# Designing a minibinder for a Marinobacter tautomerase family protein

This site asks a binder to solve several chemical problems at once. The target, a tautomerase family protein from Marinobacter, presents a strand whose backbone needs hydrogen-bond partners, a helix with nonpolar side chains to cover, and nearby charges of both signs.

Target sequence: MNTAPQVYVHGLVREGRSTEVKQALMSQMLEEIARIAGITAEDVWIYLQDIPATQMIEFGRFLPTPGKEAEWEKGMTPEKRSRLPKY

Starting binder, 91 residues: SNFFPMSITVTYSDGSSLTVALHIRGQVRVERRDPRGRLVPPRKRARASLDGNTVRAEVLDLDGRVIRSKTFTGPDADLALALFALAALLQ

Predicted structure:
């Protein structure tokens, strides 16, 4: 009897998205992983963990609340801004 | 801009894993680890560019050529990017 998953997925996401959006992502991950790995969906376990932005640091700064990303970027020094992805 | 940091790790029963991390402003990190937990070179890479709420995602081979690309728009573009990258890199 198999009581453990063949694939285990752990996702960390910044808090602020609706449950509907997060569940759509989880359902799509389940479908894609099961298809690619050639296993039944029952053998894929997925855990998605919200993390408040105030508990995340990137580029030496606490992350902005959702929707304030552009303001966060404008507040960076020119040196730090030059290290951001340019595309 | 709704570019949210996220990290997704897929771990197989033998202990090997693939991690796709999307950082604020669209930097993409890809890590593969063998069953002993050691970092191994990926066979493909991913990158993203962000312009407002529009994200252009690219998957590259080891020669640096773009082999897949897709544009995502809207509040969930970062999630769509992560799924696109994961699906491409799992293959």
């Amino acid at each position: 009897m198999n009581t453990a998953p063949q694939v285990y997925v752990h996702g960390l996401v910044r808090e602020g998205r609706s449950t509907e959006v997060k569940q759509a992502l989880m359902s799509q991950m389940l479908e894609e992983i099961a298809r690619i790995a050639g296993i039944t969906a029952e053998d894929v376990w997925i855990y998605l963990q919200d993390i408040p932005a105030t508990q995340m640091i990137e580029f030496g700064r606490f992350l902005p609340t959702p929707g304030k990303e552009a303001e966060w970027e404008k507040g960076m020094t020119p040196e730090k801004r030059s290290r951001l992805p340019k595309y | 801009s709704n570019f949210f940091p996220m990290s997704i790790t897929v771990t197989y029963s033998d202990g090997s894993s693939l991690t796709v991390a999307l950082h604020i402003r669209g930097q993409v990190r890809v890590e593969r680890r063998d069953p002993r937990g050691r970092l191994v070179p990926p066979r493909k890479r991913a990158r993203a560019s962000l312009d407002g709420n529009t994200v252009r995602a690219e998957v590259l081979d080891l020669d640096g050529r773009v082999i897949r690309s897709k544009t995502f728009t809207g509040p969930d573009a970062d999630l769509a990017l992560a799924l696109f990258a994961l699906a491409a890199l799992l293959q």

The binder's first strand pairs with the target strand from Gln6 to Arg14, its helix lies against target Leu25, Met29 and Ile36, and a loop reaches target Glu58 and Trp72. Each candidate modifies the reference, meaning the best design so far. All structures and outcomes here are computed predictions, not measurements.

## Tyr12Arg

Is the Tyr12Arg candidate a poorer binder than the starting design? No, it is predicted to be a better one.

On the binder's first strand, tyrosine rests against target Val7, whereas arginine only brushes target Gln6 and Ala37. These lighter contacts do not explain the gain. Arg12 is carried forward.

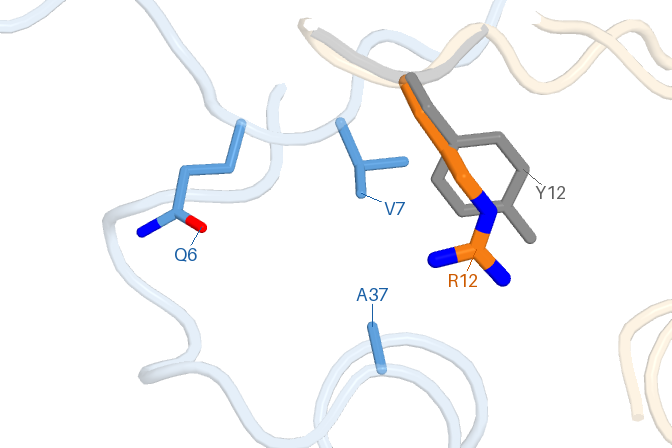
Tyr12Arg, with the old side chain gray, the new one orange, and target Gln6, Val7 and Ala37 blue. Here and below, any dashes link polar atoms that lie close in one sampled model; the text counts only contacts that most of the models share.

## Ser1Lys

Does Ser1Lys undermine what the reference does well? Yes, it weakens predicted binding.

Serine at the binder's amino terminus grazes target Gly67, while the longer, positive lysine finds no lasting partner. So small a contact change leaves the cause unclear. Ser1 stays.

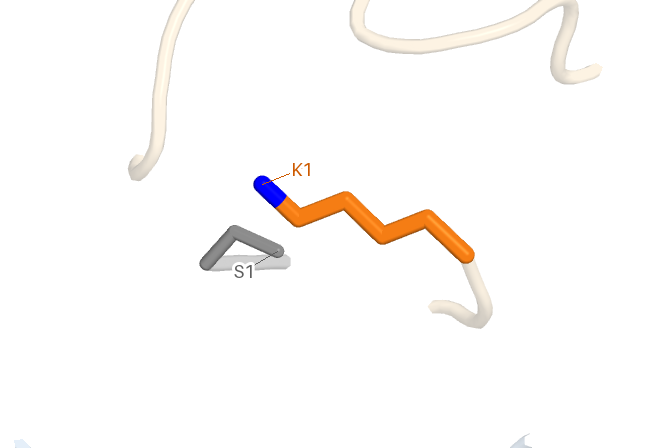
Ser1Lys, with the old binder laid onto the new pose and no target residue near enough to draw.

## Arg12Phe

Is Arg12Phe beneficial, detrimental or neutral? Neutral, by prediction.

Phenylalanine restores the contact with target Val7 that tyrosine makes, yet it matches arginine. Since the two rings differ only by a hydroxyl, the earlier gain may come from removing that group more than from adding charge. The reference keeps Arg12.

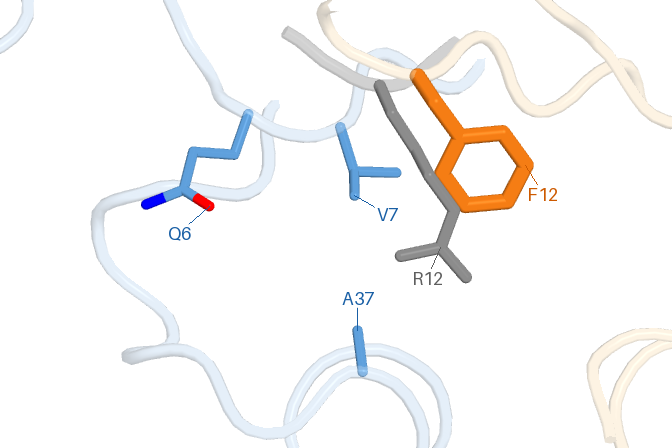
Arg12Phe beside target Gln6, Val7 and Ala37.

## Phe3Val, Met6Arg and Leu90Arg

How do Phe3Val, Met6Arg and Leu90Arg rate together? Most likely very harmful to predicted binding.

Binder Met6, on the first strand, lies against target Val13. Arginine there instead reaches target Met56 and Leu63, bonds backbone to backbone with Leu12 and forms a salt bridge with Glu58, but also approaches the positive Arg14. Binder loop residue 3 trades a faint touch of target Arg14 for packing and a backbone hydrogen bond with Arg17. In the binder helix, Arg90 retains leucine's contact with target Ile36 and bonds to its backbone.

Meanwhile, binder Pro5 loses packing against target Arg14 and Leu63. Charge repulsion and disturbed packing may outweigh the new bonds, though no single substitution can be blamed. None is kept.

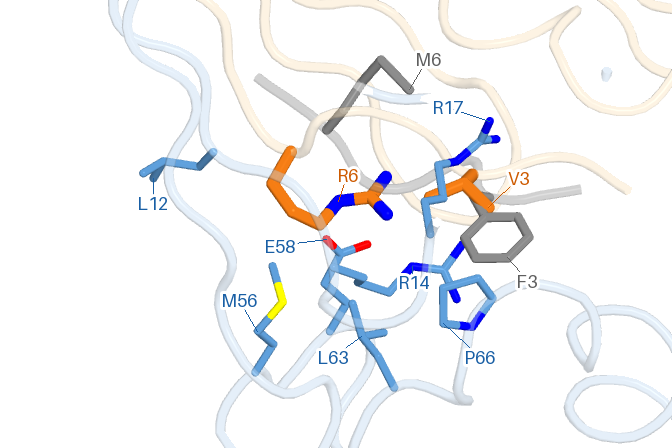
Met6Arg and Phe3Val among target Leu12, Arg14, Arg17, Met56, Glu58 and Leu63.

## Gln91Arg

Does Gln91Arg make a poorer binder than the reference? No, the two are modelled as equivalent.

At the binder's last position, both side chains lean on target Ile36, probably through their methylene groups, and the added charge forms no salt bridge. Gln91 remains.

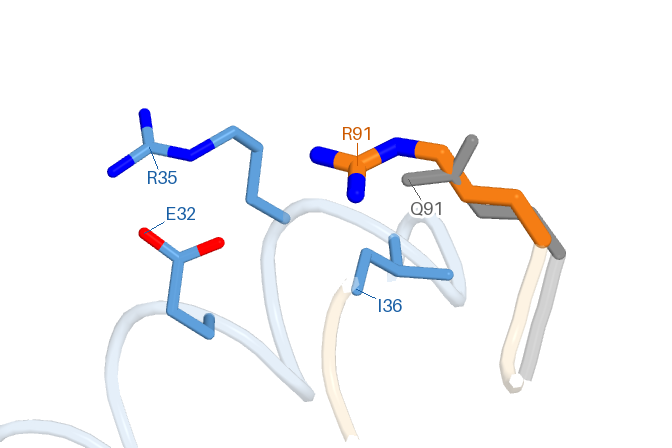
Gln91Arg near target Glu32, Arg35 and Ile36.

## Arg12Lys

Does Arg12Lys undercut the reference? No, it is expected to keep pace.

Lysine preserves the positive charge and the glancing contact with target Gln6, losing only a faint one with Ala37. This strand position apparently has no special need for arginine's guanidinium group. The reference is unchanged.

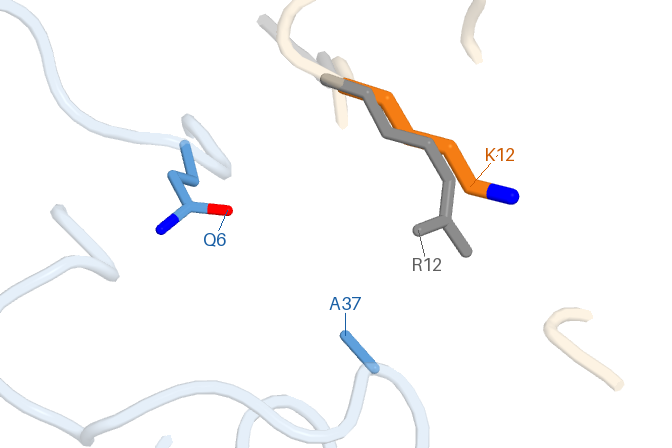
Arg12Lys with target Gln6 and Ala37.

## Ile24Gln

Which label fits Ile24Gln: beneficial, detrimental or neutral? Detrimental, by a large predicted margin.

Isoleucine in this binder loop nestles among target Phe59, Leu63, Pro64, Glu69 and Trp72. Glutamine keeps the backbone hydrogen bond to target Glu58 and adds a bond to Arg14, but of those packing partners only Pro64 and Trp72 remain. A polar amide seems a poor replacement for a branched hydrocarbon in this largely nonpolar patch. Ile24 stays.

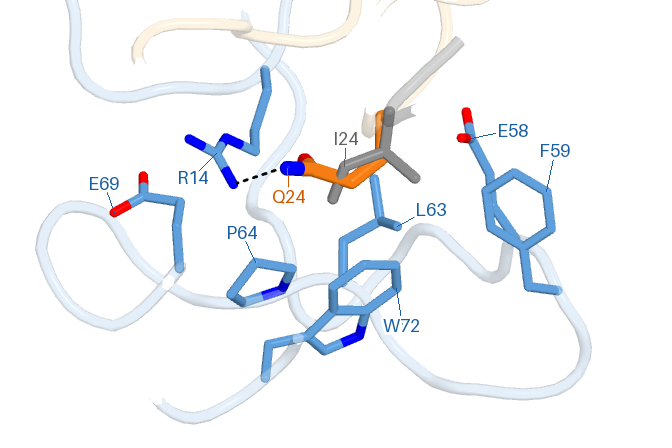
Ile24Gln amid target Arg14, Glu58, Phe59, Leu63, Pro64, Glu69 and Trp72.

## Ser7Asn, Leu39Arg and Leu62Pro

How does the combination of Ser7Asn, Leu39Arg and Leu62Pro rate? Beneficial to computed binding, most likely.

Binder strand residue 7 pairs with target Leu12 through the backbone, whether it is serine or asparagine. Binder loop positions 39 and 62 have no persistent target contact before or after. Elsewhere, binder Phe4 gains a backbone hydrogen bond to target Arg14, while binder Pro5 and Leu83 gain contacts with target Glu58 and Leu25, respectively. The benefit may be indirect and cannot be assigned to one substitution. All three enter the reference.

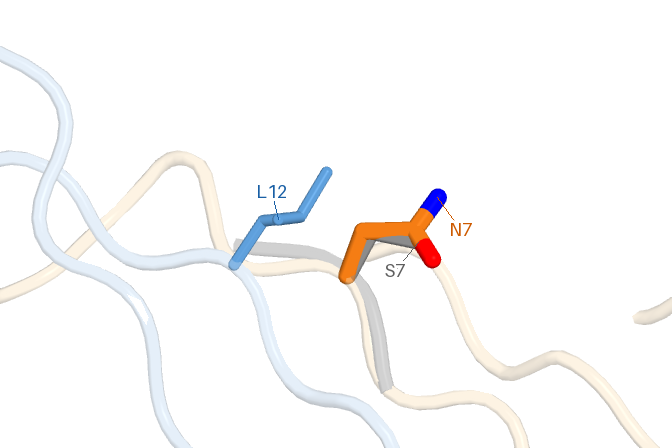
Ser7Asn opposite target Leu12.

## Gln27Gly

Is the Gln27Gly candidate a poorer binder? No, its predicted binding is about the same.

Glutamine on the binder's third strand rests on target Tyr87, which glycine scarcely reaches. Binder His23 also loses its hydrogen bond to target Glu58, while binder Ile24 gains contact with target Glu69. These changes may be minor or may cancel out. Gln27 is retained.

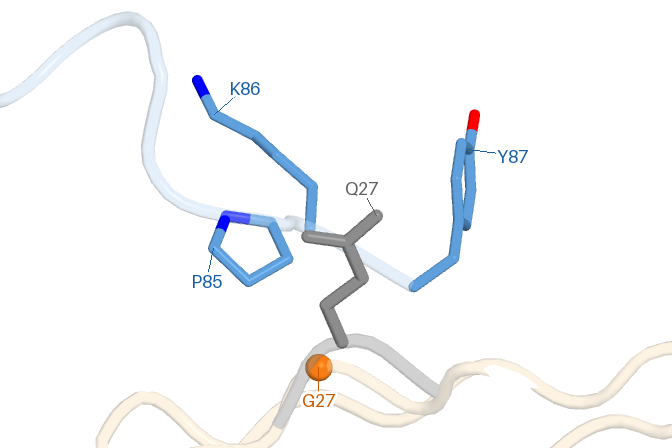
Gln27Gly near target Pro85, Lys86 and Tyr87.

## Thr9Ala

Does Thr9Ala undermine the reference? Yes, it is expected to bind less well.

Both residues make backbone hydrogen bonds with target His10, so the contacts offer no explanation. Threonine's beta-branched side chain generally favors strands, and alanine may hold the binder's pairing strand less firmly in shape. Thr9 stays.

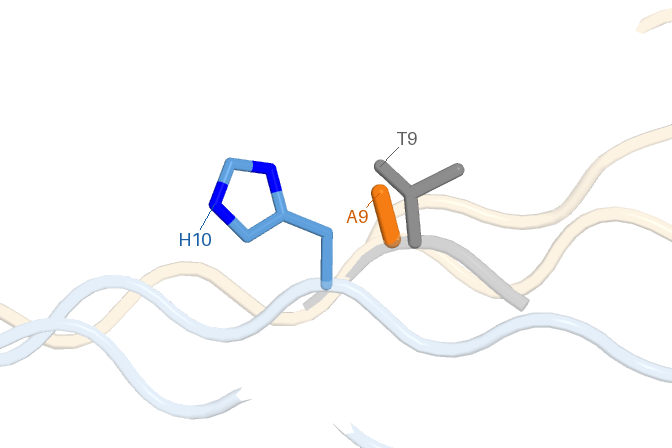
Thr9Ala opposite target His10.

## Thr11Val

Should Thr11Val be called beneficial, detrimental or neutral? The prediction is neutral.

Valine maintains the first strand's backbone pairing with target Tyr8 and also packs against it, while binder Asn2 loses a backbone hydrogen bond to target Arg14. Valine shares threonine's branched shape, which may explain the tolerance. The substitution is not adopted.

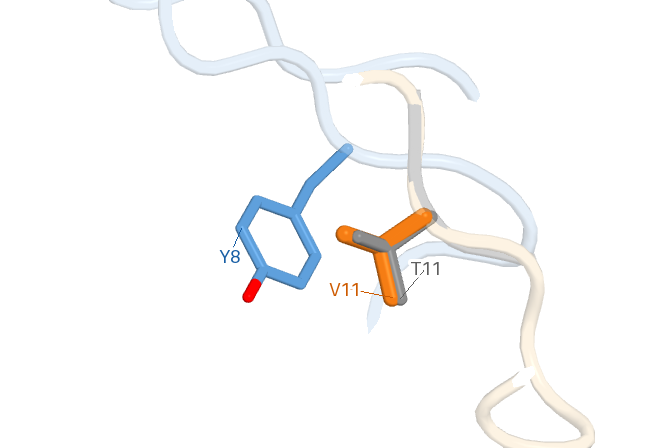
Thr11Val beside target Tyr8.

## Phe4Lys, Asn7Thr and Arg12Phe

How do Phe4Lys, Asn7Thr and Arg12Phe rate as a set? Most likely harmful to modelled binding.

In the binder's opening loop, Phe4 makes a backbone hydrogen bond to target Arg14. Lysine instead lies against target Arg14 and Arg17, close to the latter's positive charge. Neighboring binder residues Asn2, Phe3 and Pro5 also lose contacts. Binder Thr7 preserves pairing with target Leu12, and binder Phe12 again meets target Val7.

Because Arg12Phe alone is neutral in an earlier reference, repulsion at Lys4 is a plausible cause, though it is not isolated. The set is dropped.

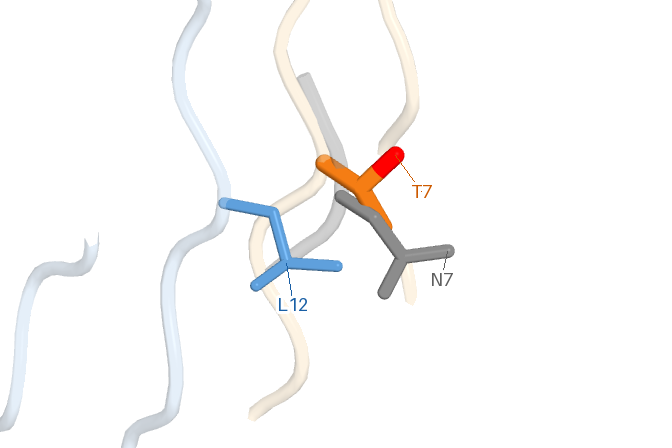
Asn7Thr with target Leu12.

## Arg25Lys

Is the Arg25Lys candidate a weaker binder than the reference? No, it is computed to be equivalent.

Either residue in this binder loop lies against target Glu73 and forms a salt bridge with it, suggesting that a flexible positive side chain suffices. Arg25 remains.

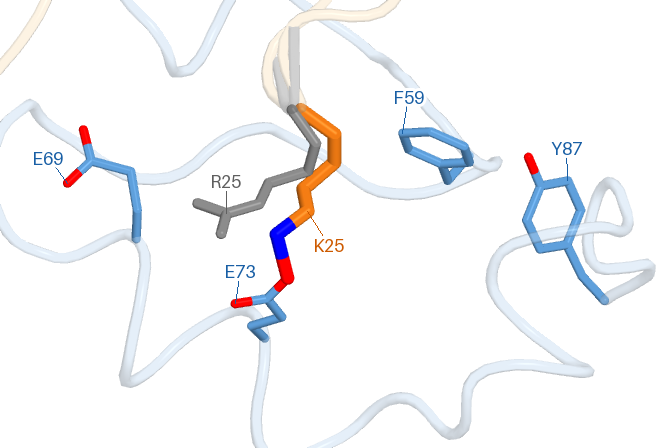
Arg25Lys among target Phe59, Glu69, Glu73 and Tyr87.

## His23Phe

Does His23Phe undermine the reference's strengths? No, it is predicted to build on them.

Histidine on the binder's second strand both touches target Glu58 and hydrogen-bonds to it. Phenylalanine keeps only the packing, and binder Pro5 loses its contact with that glutamate. The larger, less polar ring may cost less to withdraw from water, although the contacts alone do not account for the gain. Phe23 is carried forward.

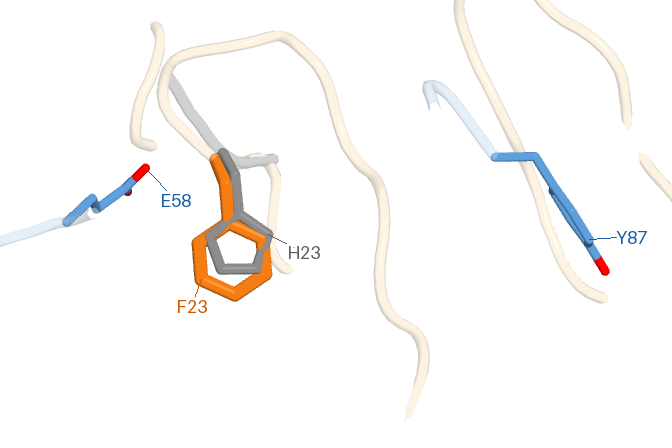
His23Phe with target Glu58 and Tyr87.

## Asn7Ser, Ala80Glu and Leu81Ala

Are Asn7Ser, Ala80Glu and Leu81Ala together beneficial, detrimental or neutral? Neutral, as modelled.

Binder Ser7 keeps the backbone pairing with target Leu12 but lacks asparagine's packing there, and binder Met6 loses touch with target Leu25. Binder helix positions 80 and 81 make no stable target contact in either form. This hints that Asn7 is dispensable, though the other substitutions could mask a loss. The reference stands.

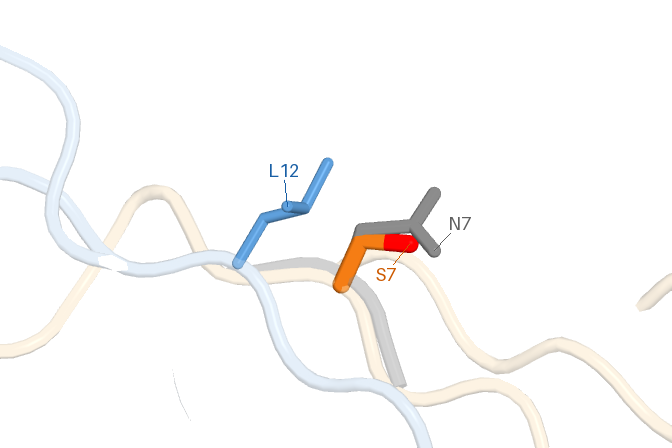
Asn7Ser beside target Leu12.

## Phe3Thr, Arg47Met and Ser49Pro

How should Phe3Thr, Arg47Met and Ser49Pro be rated? Harmful, most likely, with a large drop in predicted binding.

Binder Phe3 covers target Arg17 and Val21, whereas threonine merely skims Glu69. On the binder's fourth strand, residue 47 contacts target Tyr87 in both forms, and residue 49 has no steady partner. The pose shifts, and binder Phe4, Met6 and Ile8 lose contacts with target Arg14, Leu25 and Met29, respectively. Losing the ring could loosen the loop, or proline, which lacks a backbone NH, could distort its strand. These effects cannot be separated, and all three substitutions are discarded.

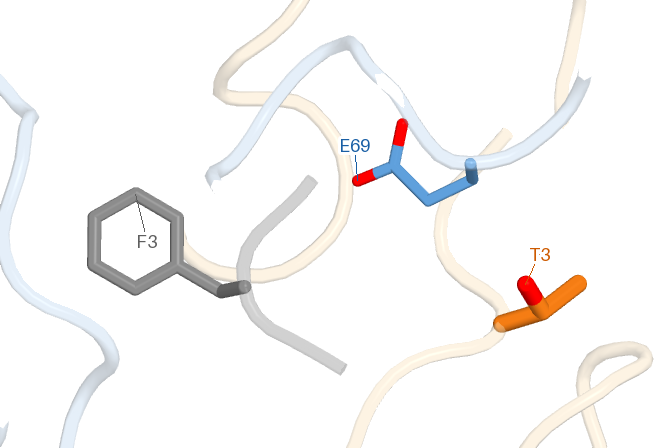
Phe3Thr and target Glu69, with the old binder laid onto the new pose.

## The resulting design

The best design combines Ser7Asn, Tyr12Arg, His23Phe, Leu39Arg and Leu62Pro. It is predicted to bind far better than the start, with a confidently modelled interface.

Final sequence: SNFFPMNITVTRSDGSSLTVALFIRGQVRVERRDPRGRRVPPRKRARASLDGNTVRAEVLDPDGRVIRSKTFTGPDADLALALFALAALLQ

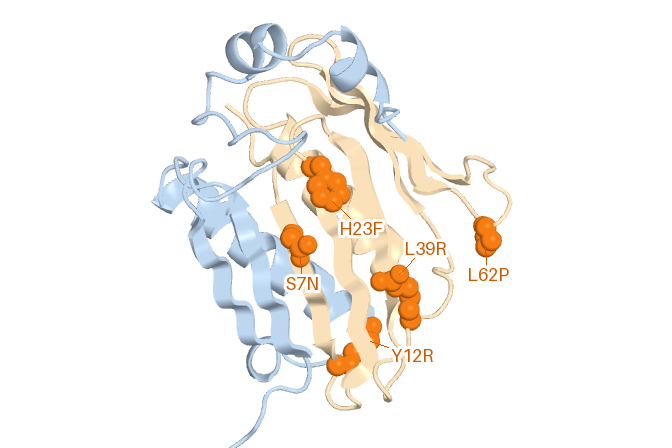
The final complex, with the target pale blue, the binder pale orange and side chains that differ from the start as orange spheres.

## What this target wants

The predictions favor a binder whose residues 5, 7, 9, 11 and 13 pair with the target strand through the backbone, with threonine preferred over alanine at 9. Nonpolar binder residues Met6, Ile8, Leu79, Leu83, Leu86 and Leu90 cover the target helix. Near target Glu58, the favored binder residues are phenylalanine at 23 and hydrophobic isoleucine at 24, followed by arginine or lysine at 25 to meet target Glu73. Binder position 12 accepts arginine, lysine or phenylalanine, while 11, 27 and 91 tolerate the substitutions tried.

The predictions disfavor glutamine at binder position 24, tyrosine at 12 and lysine at 1. Combined substitutions also caution, less conclusively, against positive charge at 4 or 6 near target Arg14 and Arg17, loss of the ring at 3, and proline at 49. New hydrogen bonds or salt bridges do not reliably repay lost nonpolar packing in these models.